# Mutations in a minibinder against translation initiation factor IF-1

The target is bacterial translation initiation factor IF-1.

Target sequence: MRIHQRAIVLQVLKGGTFRCHLRDNENHEVNAYPCGNMRRHRIVLCAGDEVTVELSPYDLERGRVIWRQSVE

Starting binder sequence: PSVNEIVRGLIPKARREIQEIRNALSRGEDTRKLAKEAARVDVLLLLMKQMLEEDDEGGEDGERRRLLREIDELQRRVKRLEREIENAQ

Predicted structure:
Amino acid sequence: MRIHQRAIVLQVLKGGTFRCHLRDNENHEVNAYPCGNMRRHRIVLCAGDEVTVELSPYDLERGRVIWRQSVE
Amino acid sequence: PSVNEIVRGLIPKARREIQEIRNALSRGEDTRKLAKEAARVDVLLLLMKQMLEEDDEGGEDGERRRLLREIDELQRRVKRLEREIENAQ
């Protein structure tokens, strides 16, 4: 079972992961990695980007980025 | 395992974590650390609630309603705890 939550990228980390906080819960940070589709299409994420992450109730500090929200 | 079984198993964990945070606050532990721990419990409860609400297999189920009520009560406890942490120096 996987649940989707909106998050804001805080920092691009070495190794291609991202430190994020949840949009609606700034005190909860998630280390997220891009899904395979995003890696294949070489989607670039920057600090400030809003993304959708997949989370599991069994590991709330890690997630998978599946979508980047368009600002415009 | 069913969504009810997964959530049922997570409720004691959430309840223990809330109590541990409250105990740590009483001992004067770092409130910034405790705020992050409370946020994590709030996220856990949110996900548990979403799992129950999105599960099509449950239908009208007395256990689902009981679990949702327990989650609502725990969410209220976490909200109170977050306010206490914010007010602490």

All structures and binding effects described here are computed rather than measured.

## R80A

With R80A, predicted binding is essentially unchanged relative to the starting design, which remains the current lead. Binder position 80 lies on helix 3, where neither arginine nor alanine makes lasting contact with the target, which probably explains why the long, charged side chain is dispensable.

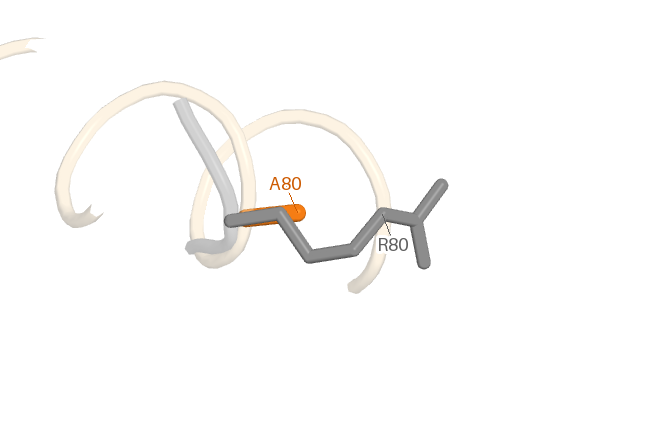
R80A, with the old side chain in gray and the new one in orange; target residues, blue in close-ups, are too distant to be drawn here. Only one of the repeated predictions is pictured each time, with dashes for its possible hydrogen bonds; a bond that most other predictions lack is treated as absent in the text.

## Q50I

The Q50I variant's modelled grip on the target is tighter than before. On binder helix 2, Q50 rests against target I3 and hydrogen-bonds to target Q5. Isoleucine gives up the hydrogen bond but keeps the I3 contact, suggesting that a nonpolar partner for I3 is worth more than a polar bond that competes with water. This variant becomes the current lead.

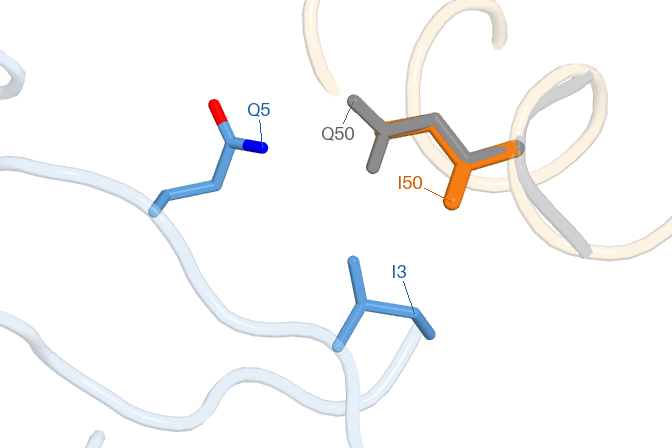
Q50I with target residues I3 and Q5.

## A39H and L44F

For A39H with L44F, the computed consequence for complex formation is a large loss. In the current lead, binder A39 makes a backbone hydrogen bond to target N25 and lies against N27, while binder L44 meets target P57 and L60. The variant cannot be placed reliably on the target. Both mutations enlarge helix 2 side chains, so crowding is plausible, but neither can be singled out.

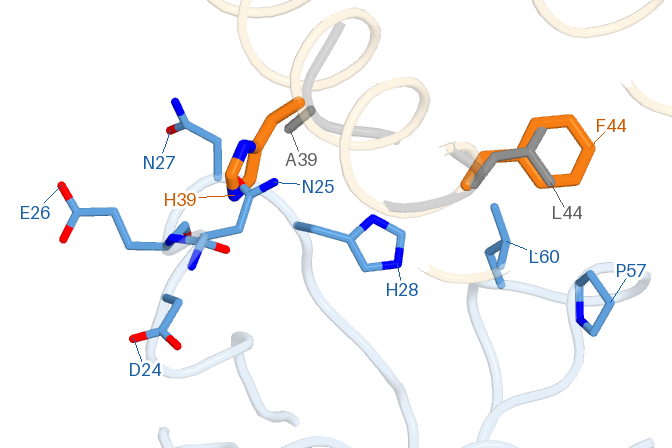
A39H and L44F laid onto the earlier design's pose, with target D24, N25, E26, N27, H28, P57 and L60.

## R40H, D42L and V43F

Together, R40H, D42L and V43F greatly weaken predicted binding relative to the current lead. Binder R40 normally contacts target H28 and L60 and forms a salt bridge with target E61. Binder V43 nestles among target L22, N25 and H28, while binder D42 only grazes N25. The variant has no dependable bound arrangement. Histidine, shorter and mostly neutral, may fail to sustain the salt bridge, and phenylalanine may overfill the valine's space.

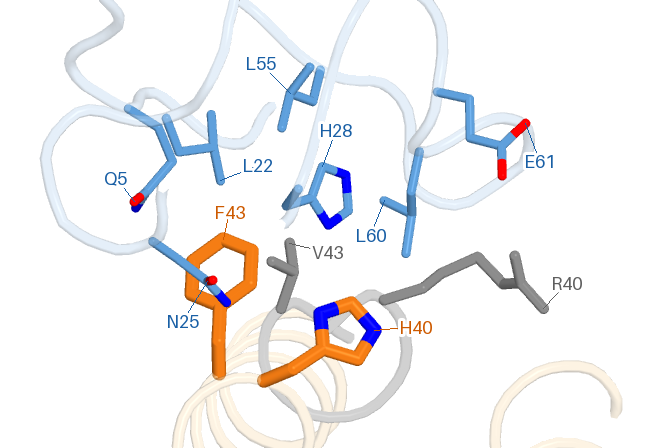
V43F and R40H with target Q5, L22, N25, H28, L55, L60 and E61.

## A35S

The A35S variant's expected grip is about as tight as before, and the mutation is not kept. Alanine and serine at this helix 2 position both just brush target N27, so the added hydroxyl apparently finds little to do.

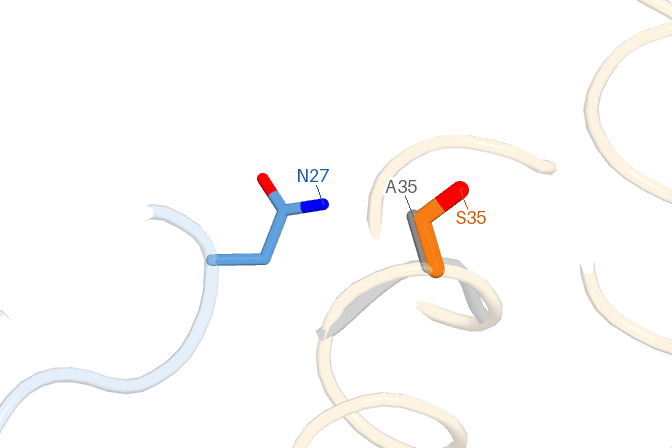
A35S beside target N27.

## V43Q

V43Q brings a large predicted loss in complex formation. The binder's valine sits against target L22, N25 and H28, whereas the glutamine variant yields no trustworthy placement. Glutamine is longer and needs hydrogen-bond partners when buried, so this single mutation suggests that the site prefers a compact, nonpolar side chain despite its polar neighbors.

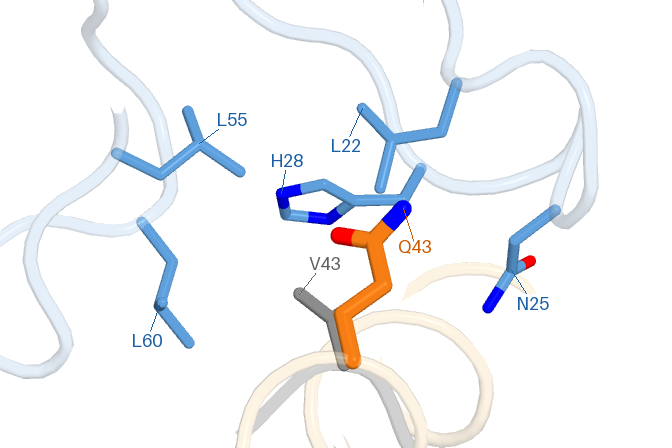
V43Q laid onto the earlier design's pose, with target L22, N25, H28, L55 and L60.

## L44W

With L44W, computed binding is much weakened relative to the current lead. Binder L44 covers the nonpolar surface of target P57 and L60, but with tryptophan the binder's position becomes uncertain. The broad, rigid indole is probably too large for this space.

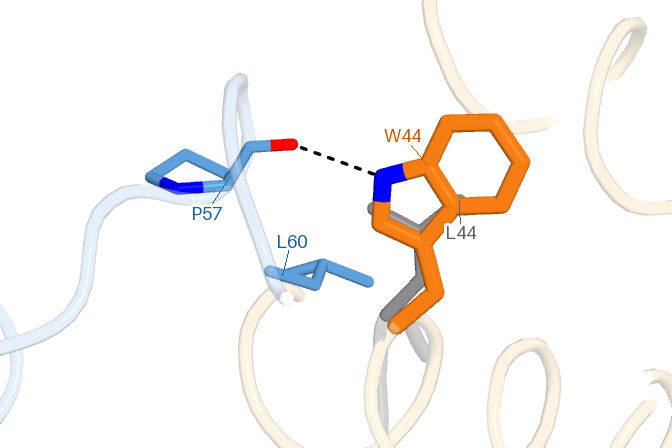
L44W with target P57 and L60.

## L44I

The L44I variant's modelled grip is far looser than the current lead's. Again, leucine's contacts with target P57 and L60 give way to an unreliable complex. Isoleucine matches leucine in size and hydrophobic character but branches nearer the backbone, which implies that shape matters here as well as bulk.

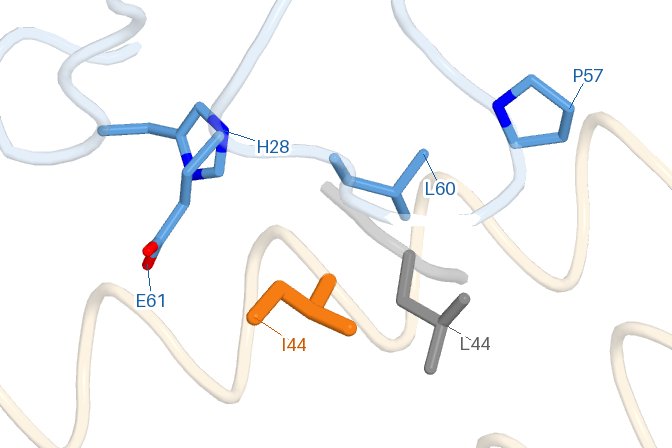
L44I with target H28, P57, L60 and E61.

## L10W

For L10W, the predicted effect on complex formation is a loss. On binder helix 1, leucine contacts target P57, and tryptophan reaches Y58 as well. Meanwhile, binder L47 gains contact with target P57 and loses it with Q5. These changes do not clearly explain the result, though the bulky ring may be awkward to accommodate.

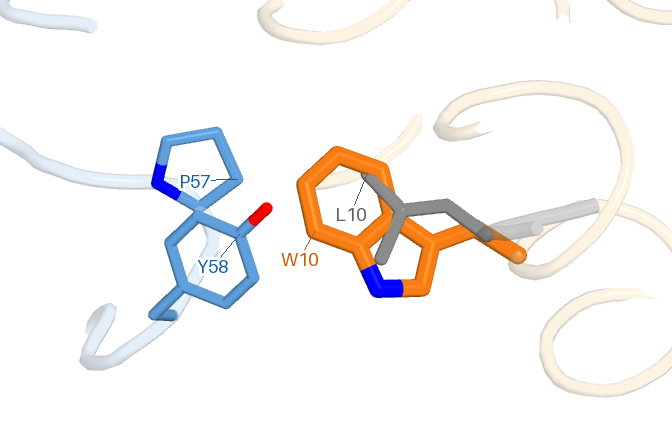
L10W with target P57 and Y58.

## L10F and S26A

Combining L10F and S26A improves predicted binding relative to the current lead. Binder F10 keeps leucine's contact with target P57 and adds Y58, while binder position 26, also on helix 1, has no lasting target contact before or after.

Aromatic rings pair well with proline and tyrosine, making L10F the likelier contributor, although it is not tested alone. Tryptophan reaches the same residues, so the smaller ring may simply fit better. Both mutations join Q50I in the current lead.

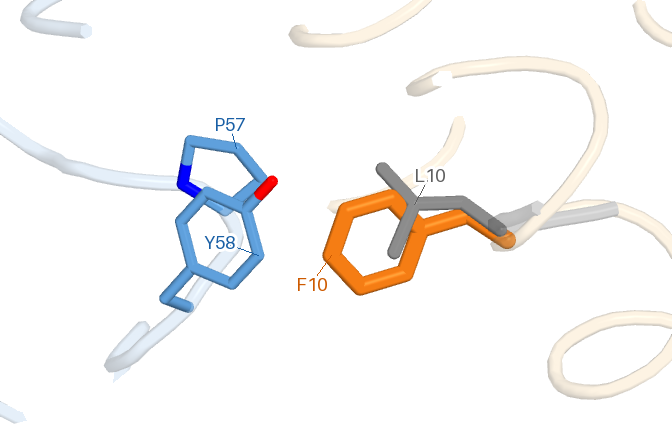
L10F with target P57 and Y58.

## L47I and N87A

The variant carrying L47I and N87A is expected to hold the target far more loosely. In the current lead, binder L47 on helix 2 contacts target I3 and P57; isoleucine retains both and adds L55. Binder position 87 on helix 3 stays out of the interface. The contacts do not account for the loss, which might reflect isoleucine's different branching or an indirect effect of N87A.

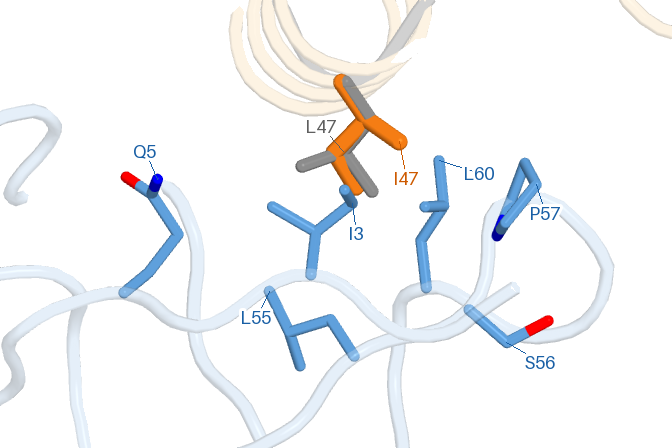
L47I with target I3, Q5, L55, S56, P57 and L60.

## L46Q and E70Q

L46Q with E70Q produces a computed loss in complex formation. Binder position 46 on helix 2 only skims target Q5 as either residue, and binder position 70 on helix 3 has no persistent target partner. Binder D42 even gains a hydrogen bond to target N25, so the contacts offer no evident cause.

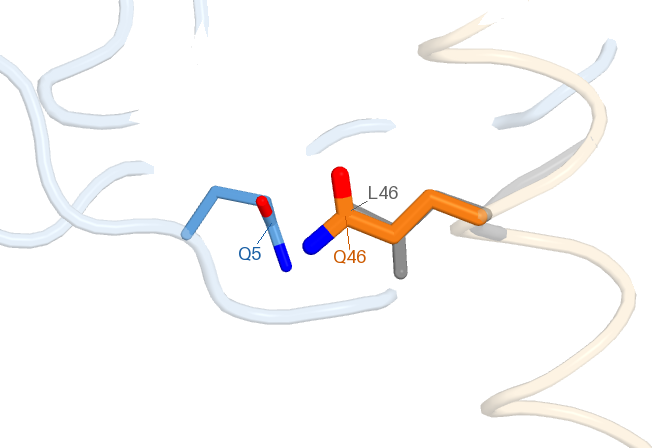
L46Q beside target Q5.

## L46Q, L47I and D61E

With L46Q, L47I and D61E, predicted binding is weakened relative to the current lead. Binder position 46 loses its faint contact with target Q5, binder I47 adds target L55 to I3 and P57, and binder loop position 61 remains uninvolved. The hydrogen bond from binder D42 to target N25 reappears. The loss is milder than for L47I with N87A, which cautions against assigning L47I a fixed cost.

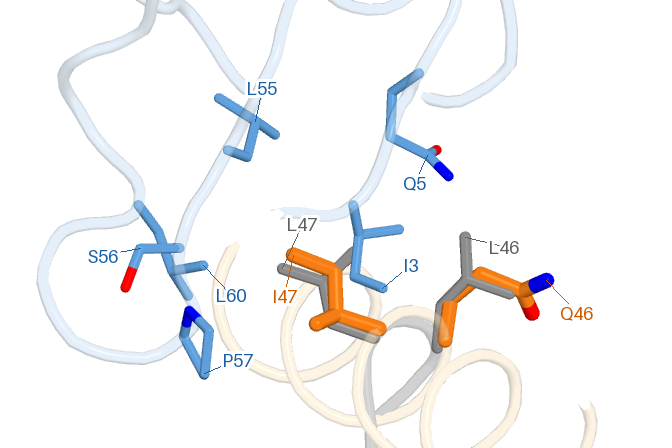
L47I and L46Q with target I3, Q5, L55, S56, P57 and L60.

## A39Q, R40H and L47R

The modelled grip of the A39Q, R40H and L47R variant is far looser than before. In the current lead, binder A39 meets target N25, N27 and H28, binder R40 pairs with target E61, and binder L47 rests on target I3 and P57. No credible arrangement emerges for the variant. Crowding at 39, a lost salt bridge at 40 and a charge against nonpolar surface at 47 are all possible causes.

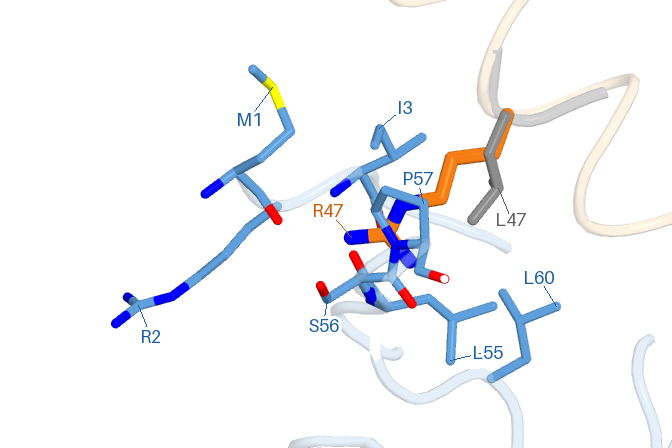
L47R laid onto the earlier design's pose, with target M1, R2, I3, L55, S56, P57 and L60.

## L46Q and R80A

For L46Q with R80A, the expected consequence for complex formation is a loss. Binder position 46 no longer brushes target Q5, binder R40 loses contact with target L60, and binder position 80 stays clear of the target. Because R80A alone makes little difference in the starting design, L46Q is the more probable cause.

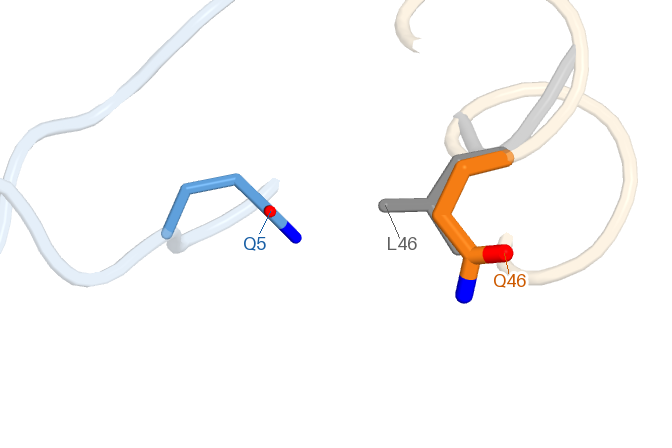
L46Q, from the variant that includes R80A, with target Q5.

## E5D and L46Q

E5D and L46Q together weaken computed binding relative to the current lead. Binder position 5 on helix 1 makes no sustained contact in either form, while binder Q46 turns leucine's light touch on target Q5 into a hydrogen bond. Every variant containing L46Q fares worse, with or without this bond. Leucine may help through its hydrophobicity or helix preference, though the mutation is never tested alone.

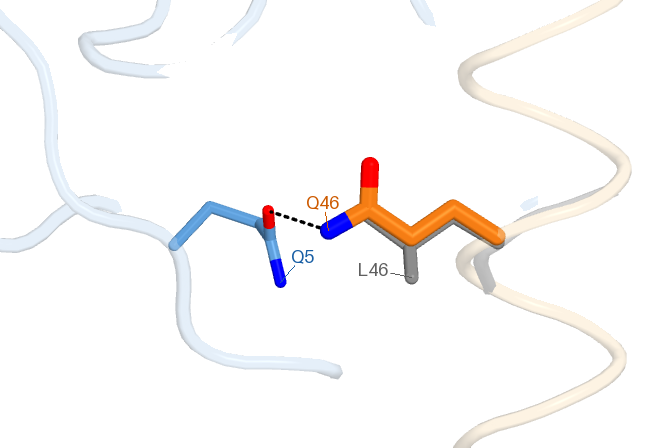
L46Q, from the variant that includes E5D, with target Q5.

## A35V, A39F and L47Q

With A35V, A39F and L47Q, the predicted grip is much looser. Binder A35 and A39 originally lie by target N27, and binder L47 against target I3 and P57; the variant's placement is too uncertain to assign contacts. A large ring at 39 could obstruct the close approach to the target loop, and an amide at 47 would suit its nonpolar neighbors poorly, but the effects cannot be separated.

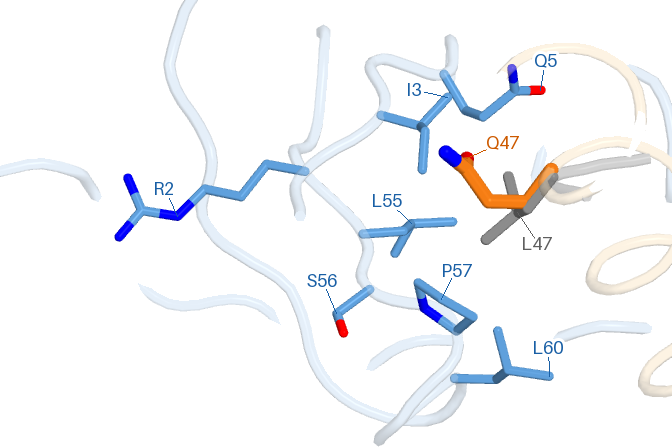
L47Q laid onto the earlier design's pose, with target R2, I3, Q5, L55, S56, P57 and L60.

## A35T, D42S and E73A

A35T, D42S and E73A yield a computed gain in complex formation. Binder T35 settles against target N27, which alanine only grazes. Binder S42, like the aspartate it replaces, scarcely reaches target N25, and binder position 73 on helix 3 remains outside the interface.

Threonine's extra methyl group may supply packing that serine at 35 does not. Removing two negative charges could also matter, so the gain belongs to the set, and all three mutations enter the current lead.

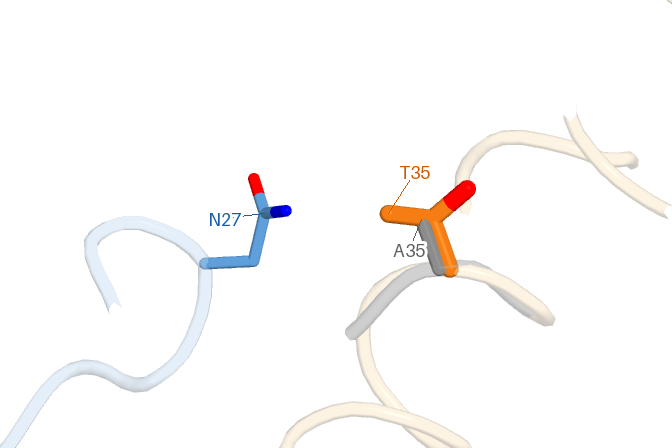
A35T beside target N27.

## K36F, L44F and I50V

With K36F, L44F and I50V, all on helix 2, predicted binding is greatly weakened relative to the current lead. Binder F36 lies against target N27, where lysine only skims N27 and E29, and binder V50 retains contact with target I3. Binder F44 keeps target L60 but loses P57. That loss fits the poor showing of every other L44 replacement, although the accompanying mutations may contribute.

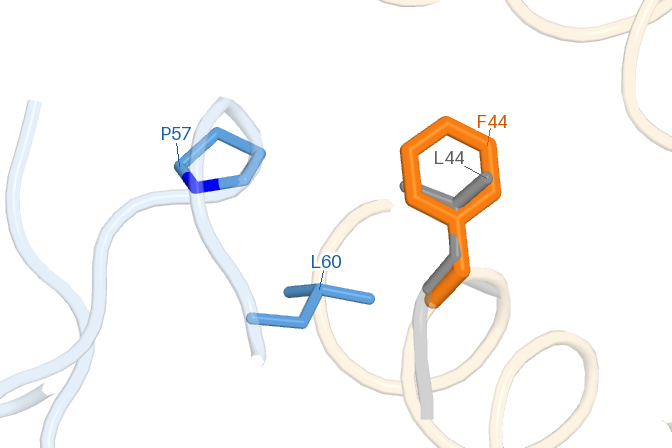
L44F with target P57 and L60.

## The final design

The best design overall carries L10F, S26A, A35T, D42S, Q50I and E73A. It is predicted to bind far better than the starting design, and its interface is modelled with confidence.

Final binder sequence: PSVNEIVRGFIPKARREIQEIRNALARGEDTRKLTKEAARVSVLLLLMKIMLEEDDEGGEDGERRRLLREIDALQRRVKRLEREIENAQ

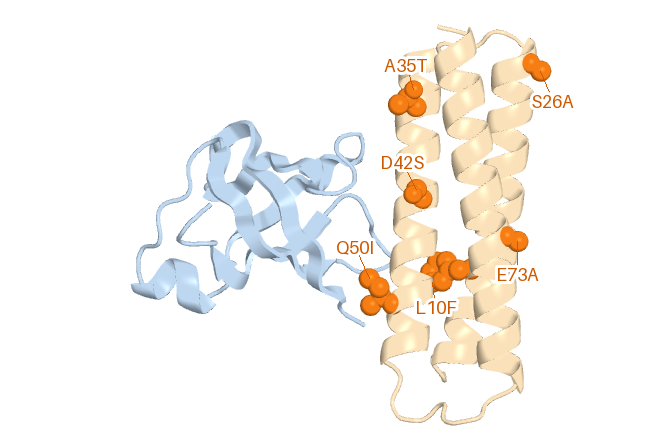
The final complex, with the target in pale blue, the binder in pale orange and side chains that differ from the start as orange spheres.

## What the target wants from a binder

The predictions favor a closely fitted, largely nonpolar face on binder helix 2. Binder V43 meets target L22, N25 and H28, and binder L44 covers target P57 and L60. Binder L47, I50 and M51 gather around target I3, with M51, which is never varied, also reaching target M1 and P57. Single mutations support compact valine at 43, leucine at 44 and isoleucine over glutamine at 50. Combined mutations suggest keeping leucine at 46 and 47.

Around this face, the favored binder has a small A39 whose backbone bonds to target N25, a long, positive R40 that pairs with target E61, T35 against target N27, and F10 from helix 1 against target P57 and Y58. These preferences are less certain because they rest mainly on variants with several mutations.

The predictions argue against tryptophan at binder position 10, glutamine at 43, and aromatic or beta-branched residues at 44. More tentatively, they disfavor bulk at 39, histidine at 40, glutamine at 46, and polar, charged or beta-branched residues at 47. Added contacts or hydrogen bonds do not reliably improve computed binding, which appears to depend more on whether each side chain's shape and polarity suit its site.